A Lone Glutamate on a Greasy Surface: Redesigning a Small Helical Binder

One glutamate stands out in the site considered here. Nearly everything around it is alanine, glycine, isoleucine, leucine or valine, so it is the only charged side chain on a surface that is otherwise mostly small and greasy. A binder has to cover the greasy part without ignoring the charge. The target is a TMhelix containing protein from an unclassified member of the Caudoviricetes, the tailed bacteriophages.

Target: MITSRFTPRSFTASGEAPANTAQPSFAPAPTAGNESEVDEGTWTGSPTITFTYQWQLDGIDIIGATAKTILVIAGMIGQALRCVVRATNSFGFSIAFTAAVIVTV

The binder is a minibinder, a single chain of 72 residues folded into helices.

Starting binder: SIDRYLDAIDYLPPDSRGLVSYFAAVYNANKDSMSKEERLRMYDRFRRGFAERGDEVNARFFRALYERLAAQ

Predicted starting complex, target first:
């Protein structure tokens, strides 16, 4: 007869929702004609974190600008560009923002 | 194909800010799959779209992008 040899110590799920520990940033500084790319910063959380992005001008979503990069165009000049970074795992999600940087020529 | 995205510009509101947003969406959806000819069509259509809206700053910018790519 084969009996179960399972000896549970603990089977509580072990992990934690994402938390930002170093602010996201983007580079290069946003100039017309060039792409800028977000760096998500540093995050704690397990298991593996997945990131999504939303670019904003003056705090307003650029609808559809959800890639890690953005091509800066002349019409953005003088407005403050930032990216909203959303970190997600099976335990939850958190949001962090880059600093807002004025778009130049 | 990029052309369906570009045709939709005819139906957008007449403001420049909406067209800026639409460009970002089109570019992000297509940047890794566009041929040179498709990129040229995109730049030209957005140039015309901004010109139609009285946004000469963006119209000149897209014309410059077009000319630079065409010269390569």
């Amino acid at each position: 007869m084969i009996t179960s040899r399972f000896t549970p110590r603990s089977f509580t799920a072990s992990g934690e929702a994402p938390a930002n520990t170093a602010q996201p940033s983007f580079a290069p500084a946003p100039t017309a004609g060039n792409e800028s790319e977000v760096d998500e910063g540093t995050w704690t959380g397990s298991p593996t974190i997945t990131f999504t992005y939303q670019w904003q001008l003056d705090g307003i979503d650029i609808i559809g600008a959800t890639a890690k990069t953005i091509l800066v165009i002349a019409g953005m000049i003088g407005q403050a560009l930032r990216c909203v970074v959303r970190a997600t795992n099976s335990f939850g999600f958190s949001i962090a923002f880059t600093a807002a940087v004025i778009v130049t020529v | 194909s990029i052309d369906r995205y570009l045709d939709a510009i005819d139906y957008l509101p007449p403001d420049s800010r909406g067209l800026v947003s639409y460009f970002a969406a089109v570019y992000n959806a297509n940047k890794d799959s566009m041929s040179k000819e498709e990129r040229l069509r995109m730049y030209d259509r957005f140039r015309r779209g901004f010109a139609e809206r009285g946004d000469e700053v963006n119209a000149r910018f897209f014309r410059a992008l077009y000319e630079r790519l065409a010269a390569q």

The glutamate is E35 of the target. Near it lie the strand residues G33 and T69 to V72, the loop residues A32, I62 to A65, A67 and I73, and the short helical stretch A74 to M76. All structures here, and all changes in binding, are a computational model's predictions; none has been observed in an experiment. The model does not settle on a placement for the starting binder, so its contacts cannot be read. Each design is compared with the baseline, the best design so far, and an edit is carried forward only if it improves on it.

The first design carries S21D, in helix 2 of the binder. Here is the call for S21D: predicted binding is down. The edit replaces a small, neutral hydroxyl with a negative charge. Neither version has a settled placement, so contacts cannot explain the drop. The baseline stays as it was.

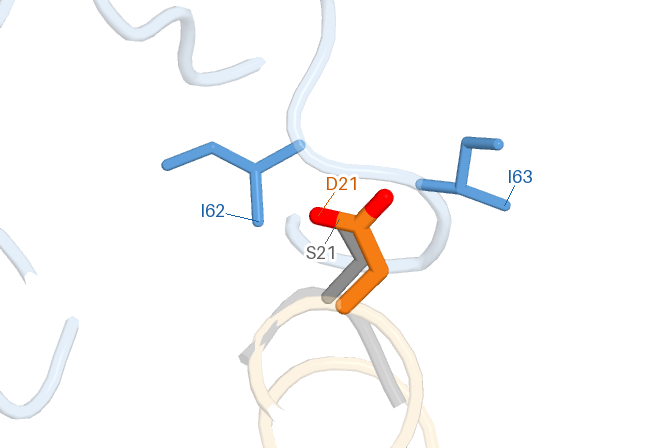
S21D in close-up, with the old side chain in gray, the new one in orange and target residues I62 and I63 in blue. Dashes in these pictures mark polar contacts in a single prediction; some don't hold up in repeat predictions, and the text doesn't count them.

The next design carries A25W, also in helix 2. Predicted affinity for the target, with the baseline as reference, decreases. Alanine is among the smallest side chains and tryptophan is the largest, so the edit adds a great deal of bulk. With no reliable placement before or after, where that bulk would go is unknown. The edit is dropped.

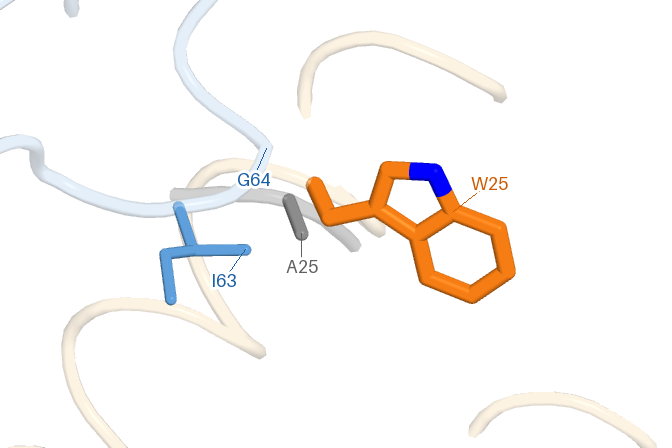
A25W in close-up, drawn with target residues I63 and G64.

N58Q moves to helix 4 of the binder. What N58Q does, basically, is reduce binding, according to the model. Glutamine keeps asparagine's amide group but holds it on a longer, more flexible arm. No contacts are available to show why this should matter, and the baseline is unchanged.

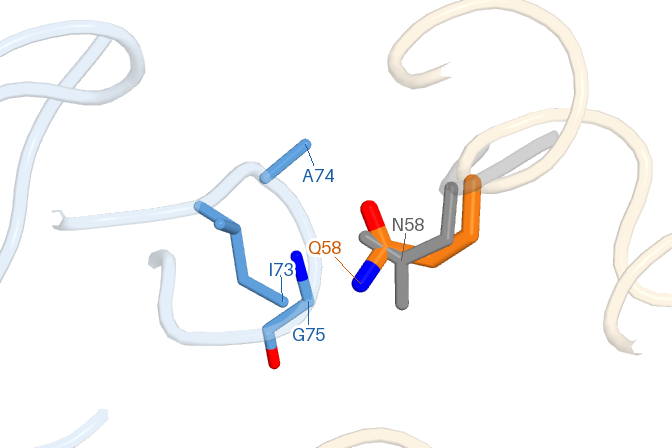
N58Q in close-up, drawn with target residues I73, A74 and G75.

N28L lies near the end of helix 2. The N28L variant binds the target worse, probably. A polar amide gives way to a greasy side chain, which might seem suited to a greasy surface, but the model finds no dependable placement that would test the idea. The baseline keeps N28.

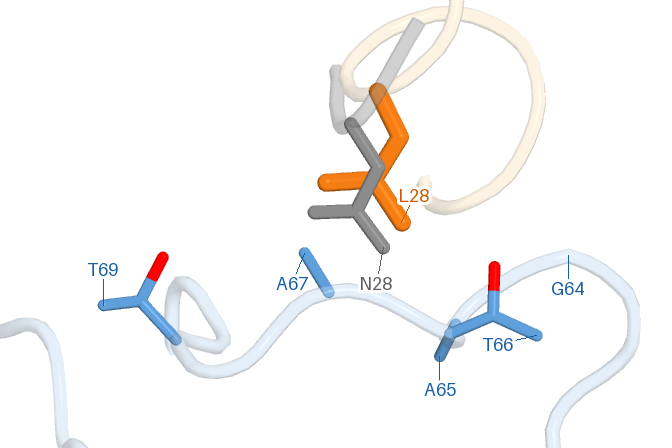
N28L in close-up, drawn with target residues G64, A65, T66, A67 and T69.

N58L returns to helix 4. As a variant of the baseline, N58L is predicted to be a weaker binder of the target. This edit removes the polar group at position 58 altogether, where N58Q had kept it. Both fall, and the missing contacts leave the reason open. N58 stays.

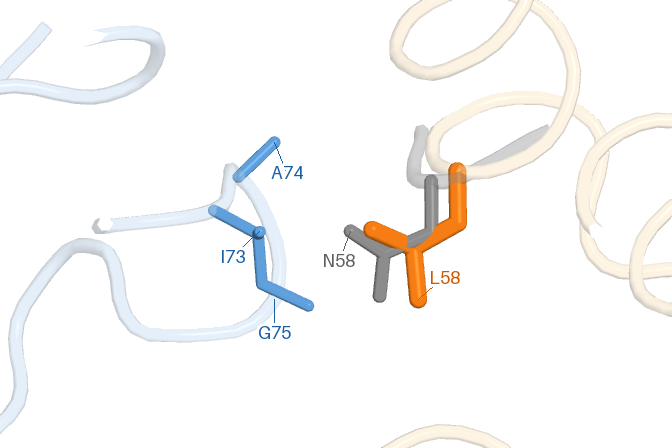
N58L in close-up, drawn with target residues I73, A74 and G75.

R17Q sits at the start of helix 2. With R17Q, the predicted affinity of the binder for the target falls. The edit trades a positive charge for a neutral amide. Whether R17 meets the target at all cannot be told here, so the loss has no contact to account for it. R17 is kept.

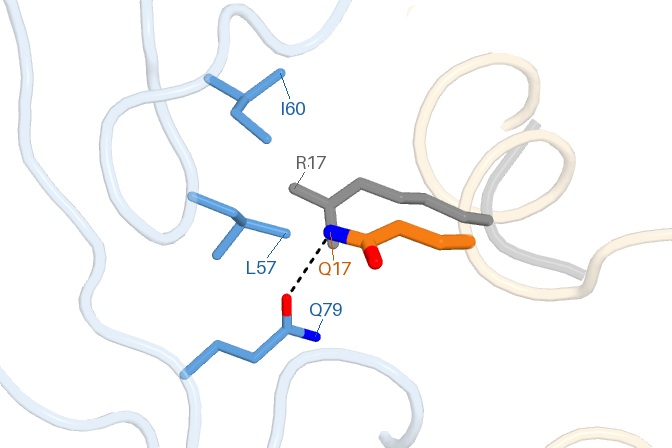
R17Q in close-up, drawn with target residues L57, I60 and Q79.

N28M tries a second greasy side chain at position 28. Here is the call for N28M: predicted binding is down. Methionine is unbranched and more flexible than leucine, yet it also does worse than asparagine. Again there is no settled placement to explain it, and the baseline stands.

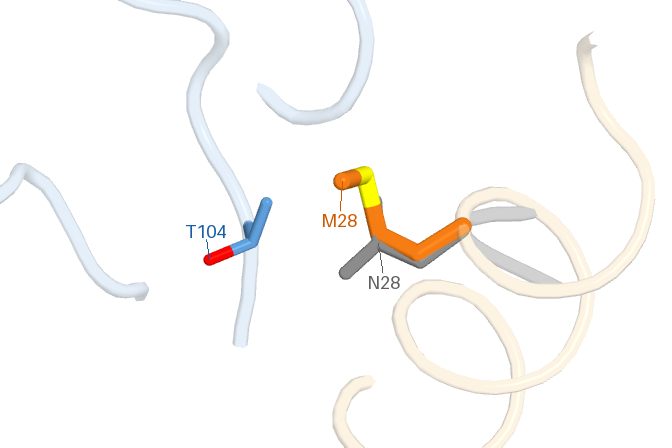
N28M in close-up, with the old binder laid onto the new pose and target residue T104 drawn.

R17Y puts an aromatic ring where R17Q had put an amide. The predicted affinity, measured against the baseline, decreases. Both replacements remove the positive charge and both fall, but without readable contacts that is a pattern and not an explanation. R17 remains.

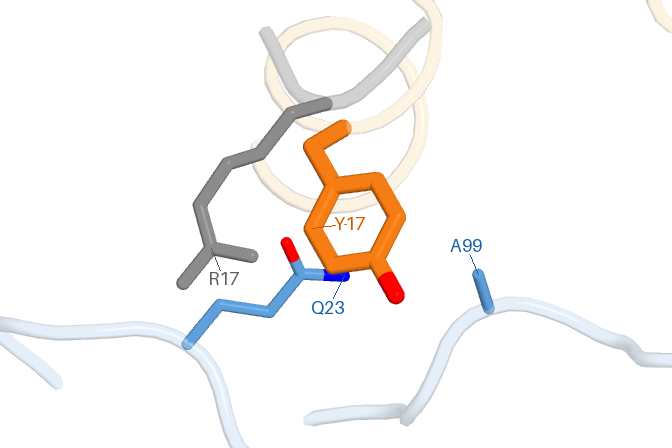
R17Y in close-up, with the old binder laid onto the new pose and target residues Q23 and A99 drawn.

A25W + Y27F makes two edits in helix 2. What the pair does, basically, is reduce binding, the model predicts. The first repeats the large gain in bulk at position 25; the second removes the hydroxyl of Y27 and leaves its ring. The two arrive together and neither has a readable contact, so the loss cannot be divided between them. Both are dropped.

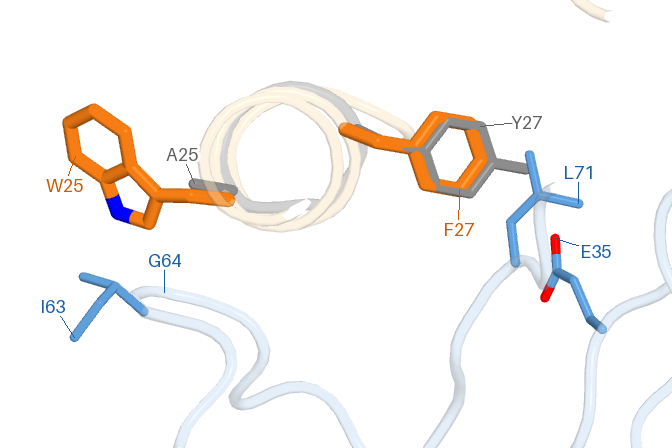
A25W and Y27F in close-up, drawn with target residues E35, I63, G64 and L71.

F23M + F62Y changes one phenylalanine in helix 2 and one in helix 4. The F23M + F62Y variant binds the target worse, probably. One edit gives up an aromatic ring for a flexible chain, and the other adds a polar hydroxyl to a ring. The contacts are silent on which matters, and the baseline keeps both phenylalanines.

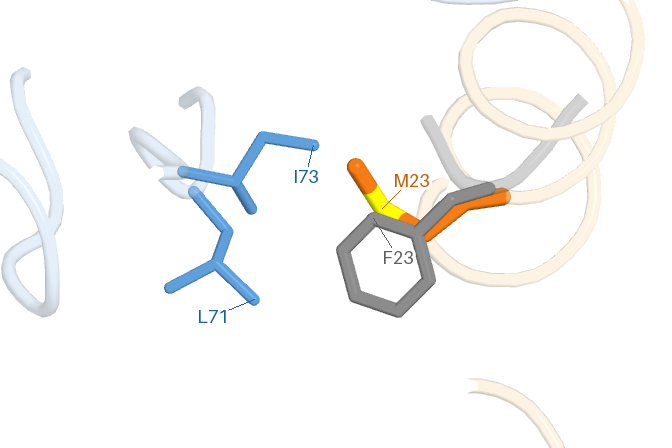
F23M in close-up, drawn with target residues L71 and I73.

A24L + F61Y again pairs helix 2 with helix 4. As a variant of the baseline, A24L + F61Y is predicted to be a weaker binder. Position 24 gains greasy bulk while position 61 gains a hydroxyl. With no settled placement, neither edit can be singled out, and neither is carried forward.

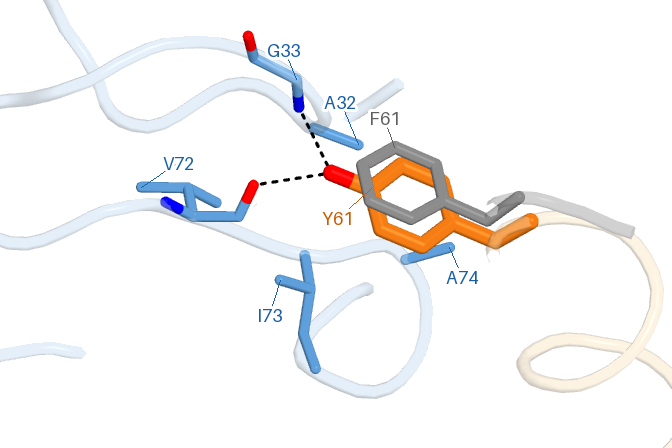
F61Y in close-up, drawn with target residues A32, G33, V72, I73 and A74.

V57I + N58D edits two neighbors in helix 4. With V57I + N58D, the predicted affinity of the binder for the target rises. The model now settles on a placement: I57 rests against A74 of the target, and the side chain of D58 hydrogen-bonds to the backbone of G75. Aspartate is short and charged, which may suit that backbone better than the longer glutamine or the greasy leucine tried before. Since the edits came together, the gain belongs to the pair. Both join the baseline.

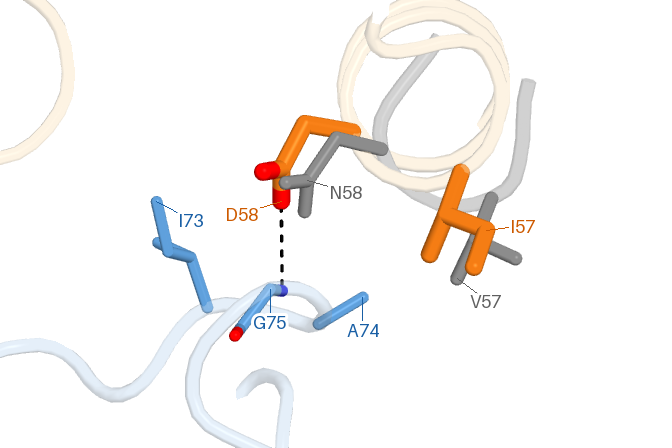
V57I and N58D in close-up, drawn with target residues I73, A74 and G75.

A25R goes back to helix 2, now with contacts to read. Here is the call for A25R: predicted binding is down, and by a large margin. In the baseline, A25 sits against G64 of the target. With arginine there, the model loses its settled placement. The likely reason is size: a small residue facing glycine leaves little room for a long side chain, which would also fit the poor showing of tryptophan. A25 stays.

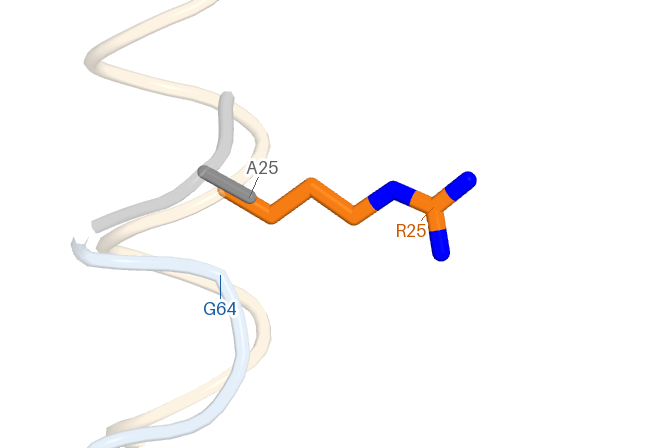
A25R in close-up, drawn with target residue G64.

A25R + I57V repeats that arginine and returns position 57 to its original valine. Predicted affinity, with the baseline as reference, decreases, a plain loss. The contacts of A25 with G64 and of I57 with A74 can no longer be relied on. Arginine's bulk may again be to blame, but this design does not separate it from the loss of isoleucine. The baseline keeps A25 and I57.

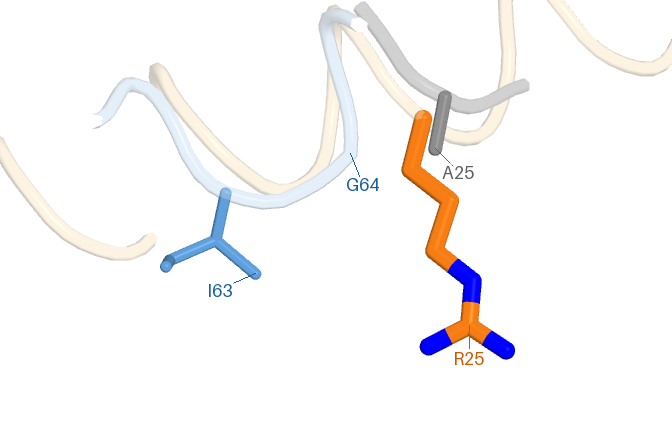
A25R in close-up, from the design that also carries I57V, drawn with target residues I63 and G64.

N28P puts a proline near the end of helix 2. What N28P does, basically, is boost binding, in the model's estimate. N28 already touches A67 of the target, and P28 keeps that contact. Elsewhere K31 comes up against E35, while R17 loses its contact with I60. Proline is compact and rigid, unlike leucine and methionine, and that may be what helps here, though the contacts do not prove it. P28 joins the baseline.

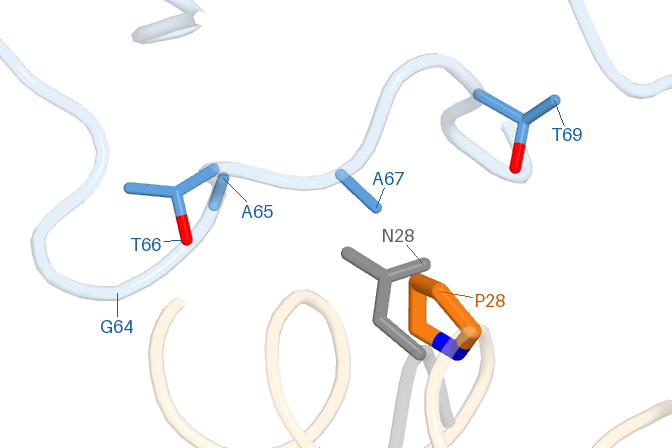
N28P in close-up, drawn with target residues G64, A65, T66, A67 and T69.

S21H revisits the serine of helix 2. The S21H variant binds the target much worse, probably. In the baseline, the side chain of S21 hydrogen-bonds to the backbone of I63 and also lies against that residue. With histidine, no dependable placement remains. A small, neutral side chain seems to be what fits: histidine is bulkier, and the aspartate tried earlier is charged. S21 is kept.

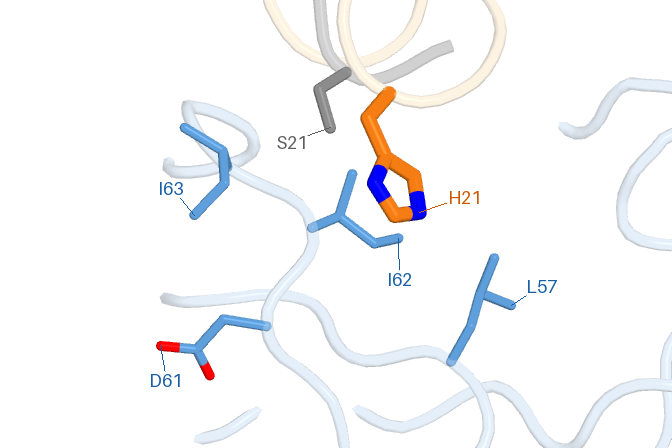
S21H in close-up, drawn with target residues L57, D61, I62 and I63.

A24Y gives helix 2 a new aromatic ring. As a variant of the baseline, A24Y is predicted to be a far stronger binder of the target. A24 touches only A65; Y24 reaches I62, A65, I70, L71 and I73, and its side chain hydrogen-bonds to the backbone of L71. Some contacts are given up: F23 with I73, and A25 with G64. K31 no longer lies against E35 but forms a salt bridge with it. The gain plausibly comes from a large ring covering greasy surface while its hydroxyl finds a polar partner. Y24 joins the baseline.

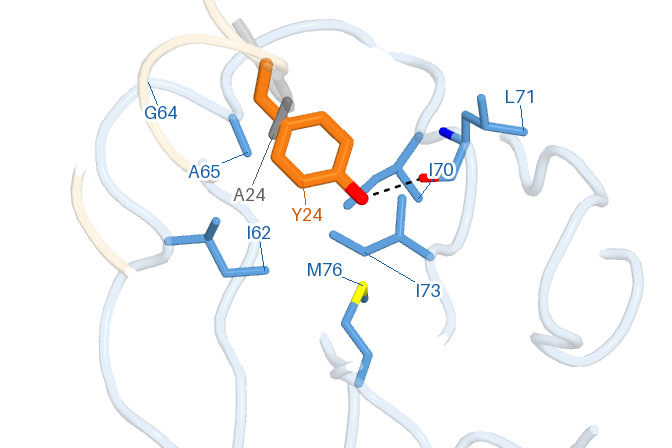
A24Y in close-up, drawn with target residues I62, G64, A65, I70, L71, I73 and M76.

Y27E + F62M changes helix 2 and helix 4 together. With Y27E + F62M, the predicted affinity of the binder for the target falls sharply. In the baseline, Y27 hydrogen-bonds to E35 and lies against L71, while F62 lies against I73; afterward the placement is no longer settled. A second negative charge near E35 would be expected to repel it, but the loss of the F62 ring may contribute as well. Neither edit is kept.

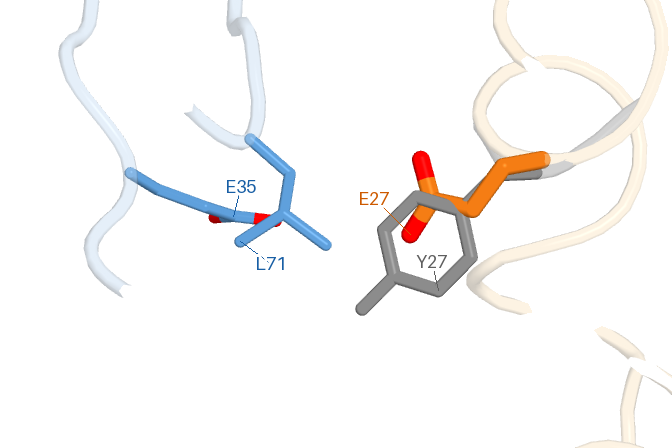
Y27E in close-up, drawn with target residues E35 and L71.

The best design overall is therefore the one that carries V57I, N58D, N28P and A24Y, predicted to bind far better than the starting binder.

Final binder: SIDRYLDAIDYLPPDSRGLVSYFYAVYPANKDSMSKEERLRMYDRFRRGFAERGDEIDARFFRALYERLAAQ

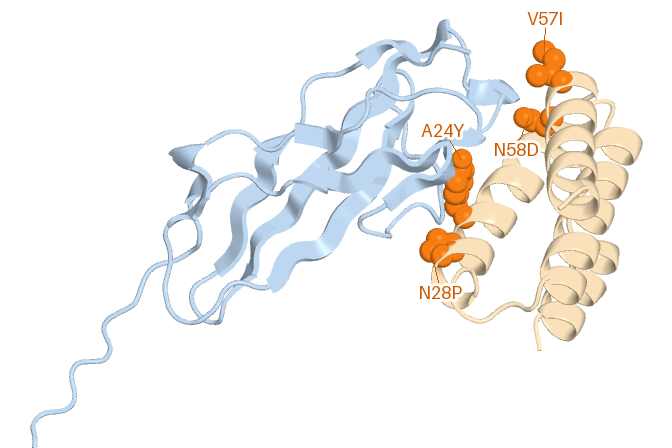
The whole final complex, with the target in pale blue, the binder in pale orange and the side chains that differ from the start as orange spheres.

For this target, the predictions favor a binder whose helix 2 lies along the greasy surface with a large aromatic residue at its center. Y24 fills that role, and a tyrosine suits it because it can cover I62, A65, I70, L71 and I73 and still hydrogen-bond to the backbone of L71. Around it, V20, F23, F61 and F62 supply further greasy contact, mainly with L71, I73 and A74. Every change tried at the three phenylalanines came with a loss, but always beside another edit, so keeping them is sensible but not proven.

Positions close to the target's backbone call for restraint. Position 21 favors a small, neutral hydroxyl, and position 25 a small side chain: tryptophan and arginine both fail there. Position 28 favors proline over asparagine, leucine and methionine. In helix 4, I57 against A74 and D58 at the backbone of G75 work as a pair, and their separate shares are unknown.

E35 asks for a partner that can answer its charge. K31 does so with a salt bridge, and also hydrogen-bonds to T69, while Y27 adds a hydrogen bond to E35. An acid at position 27 is best avoided, though it was tried only alongside F62M. R17 is a reminder of the limits: both replacements were predicted to weaken binding, yet it makes no listed contact in the final interface, and the reason remains open.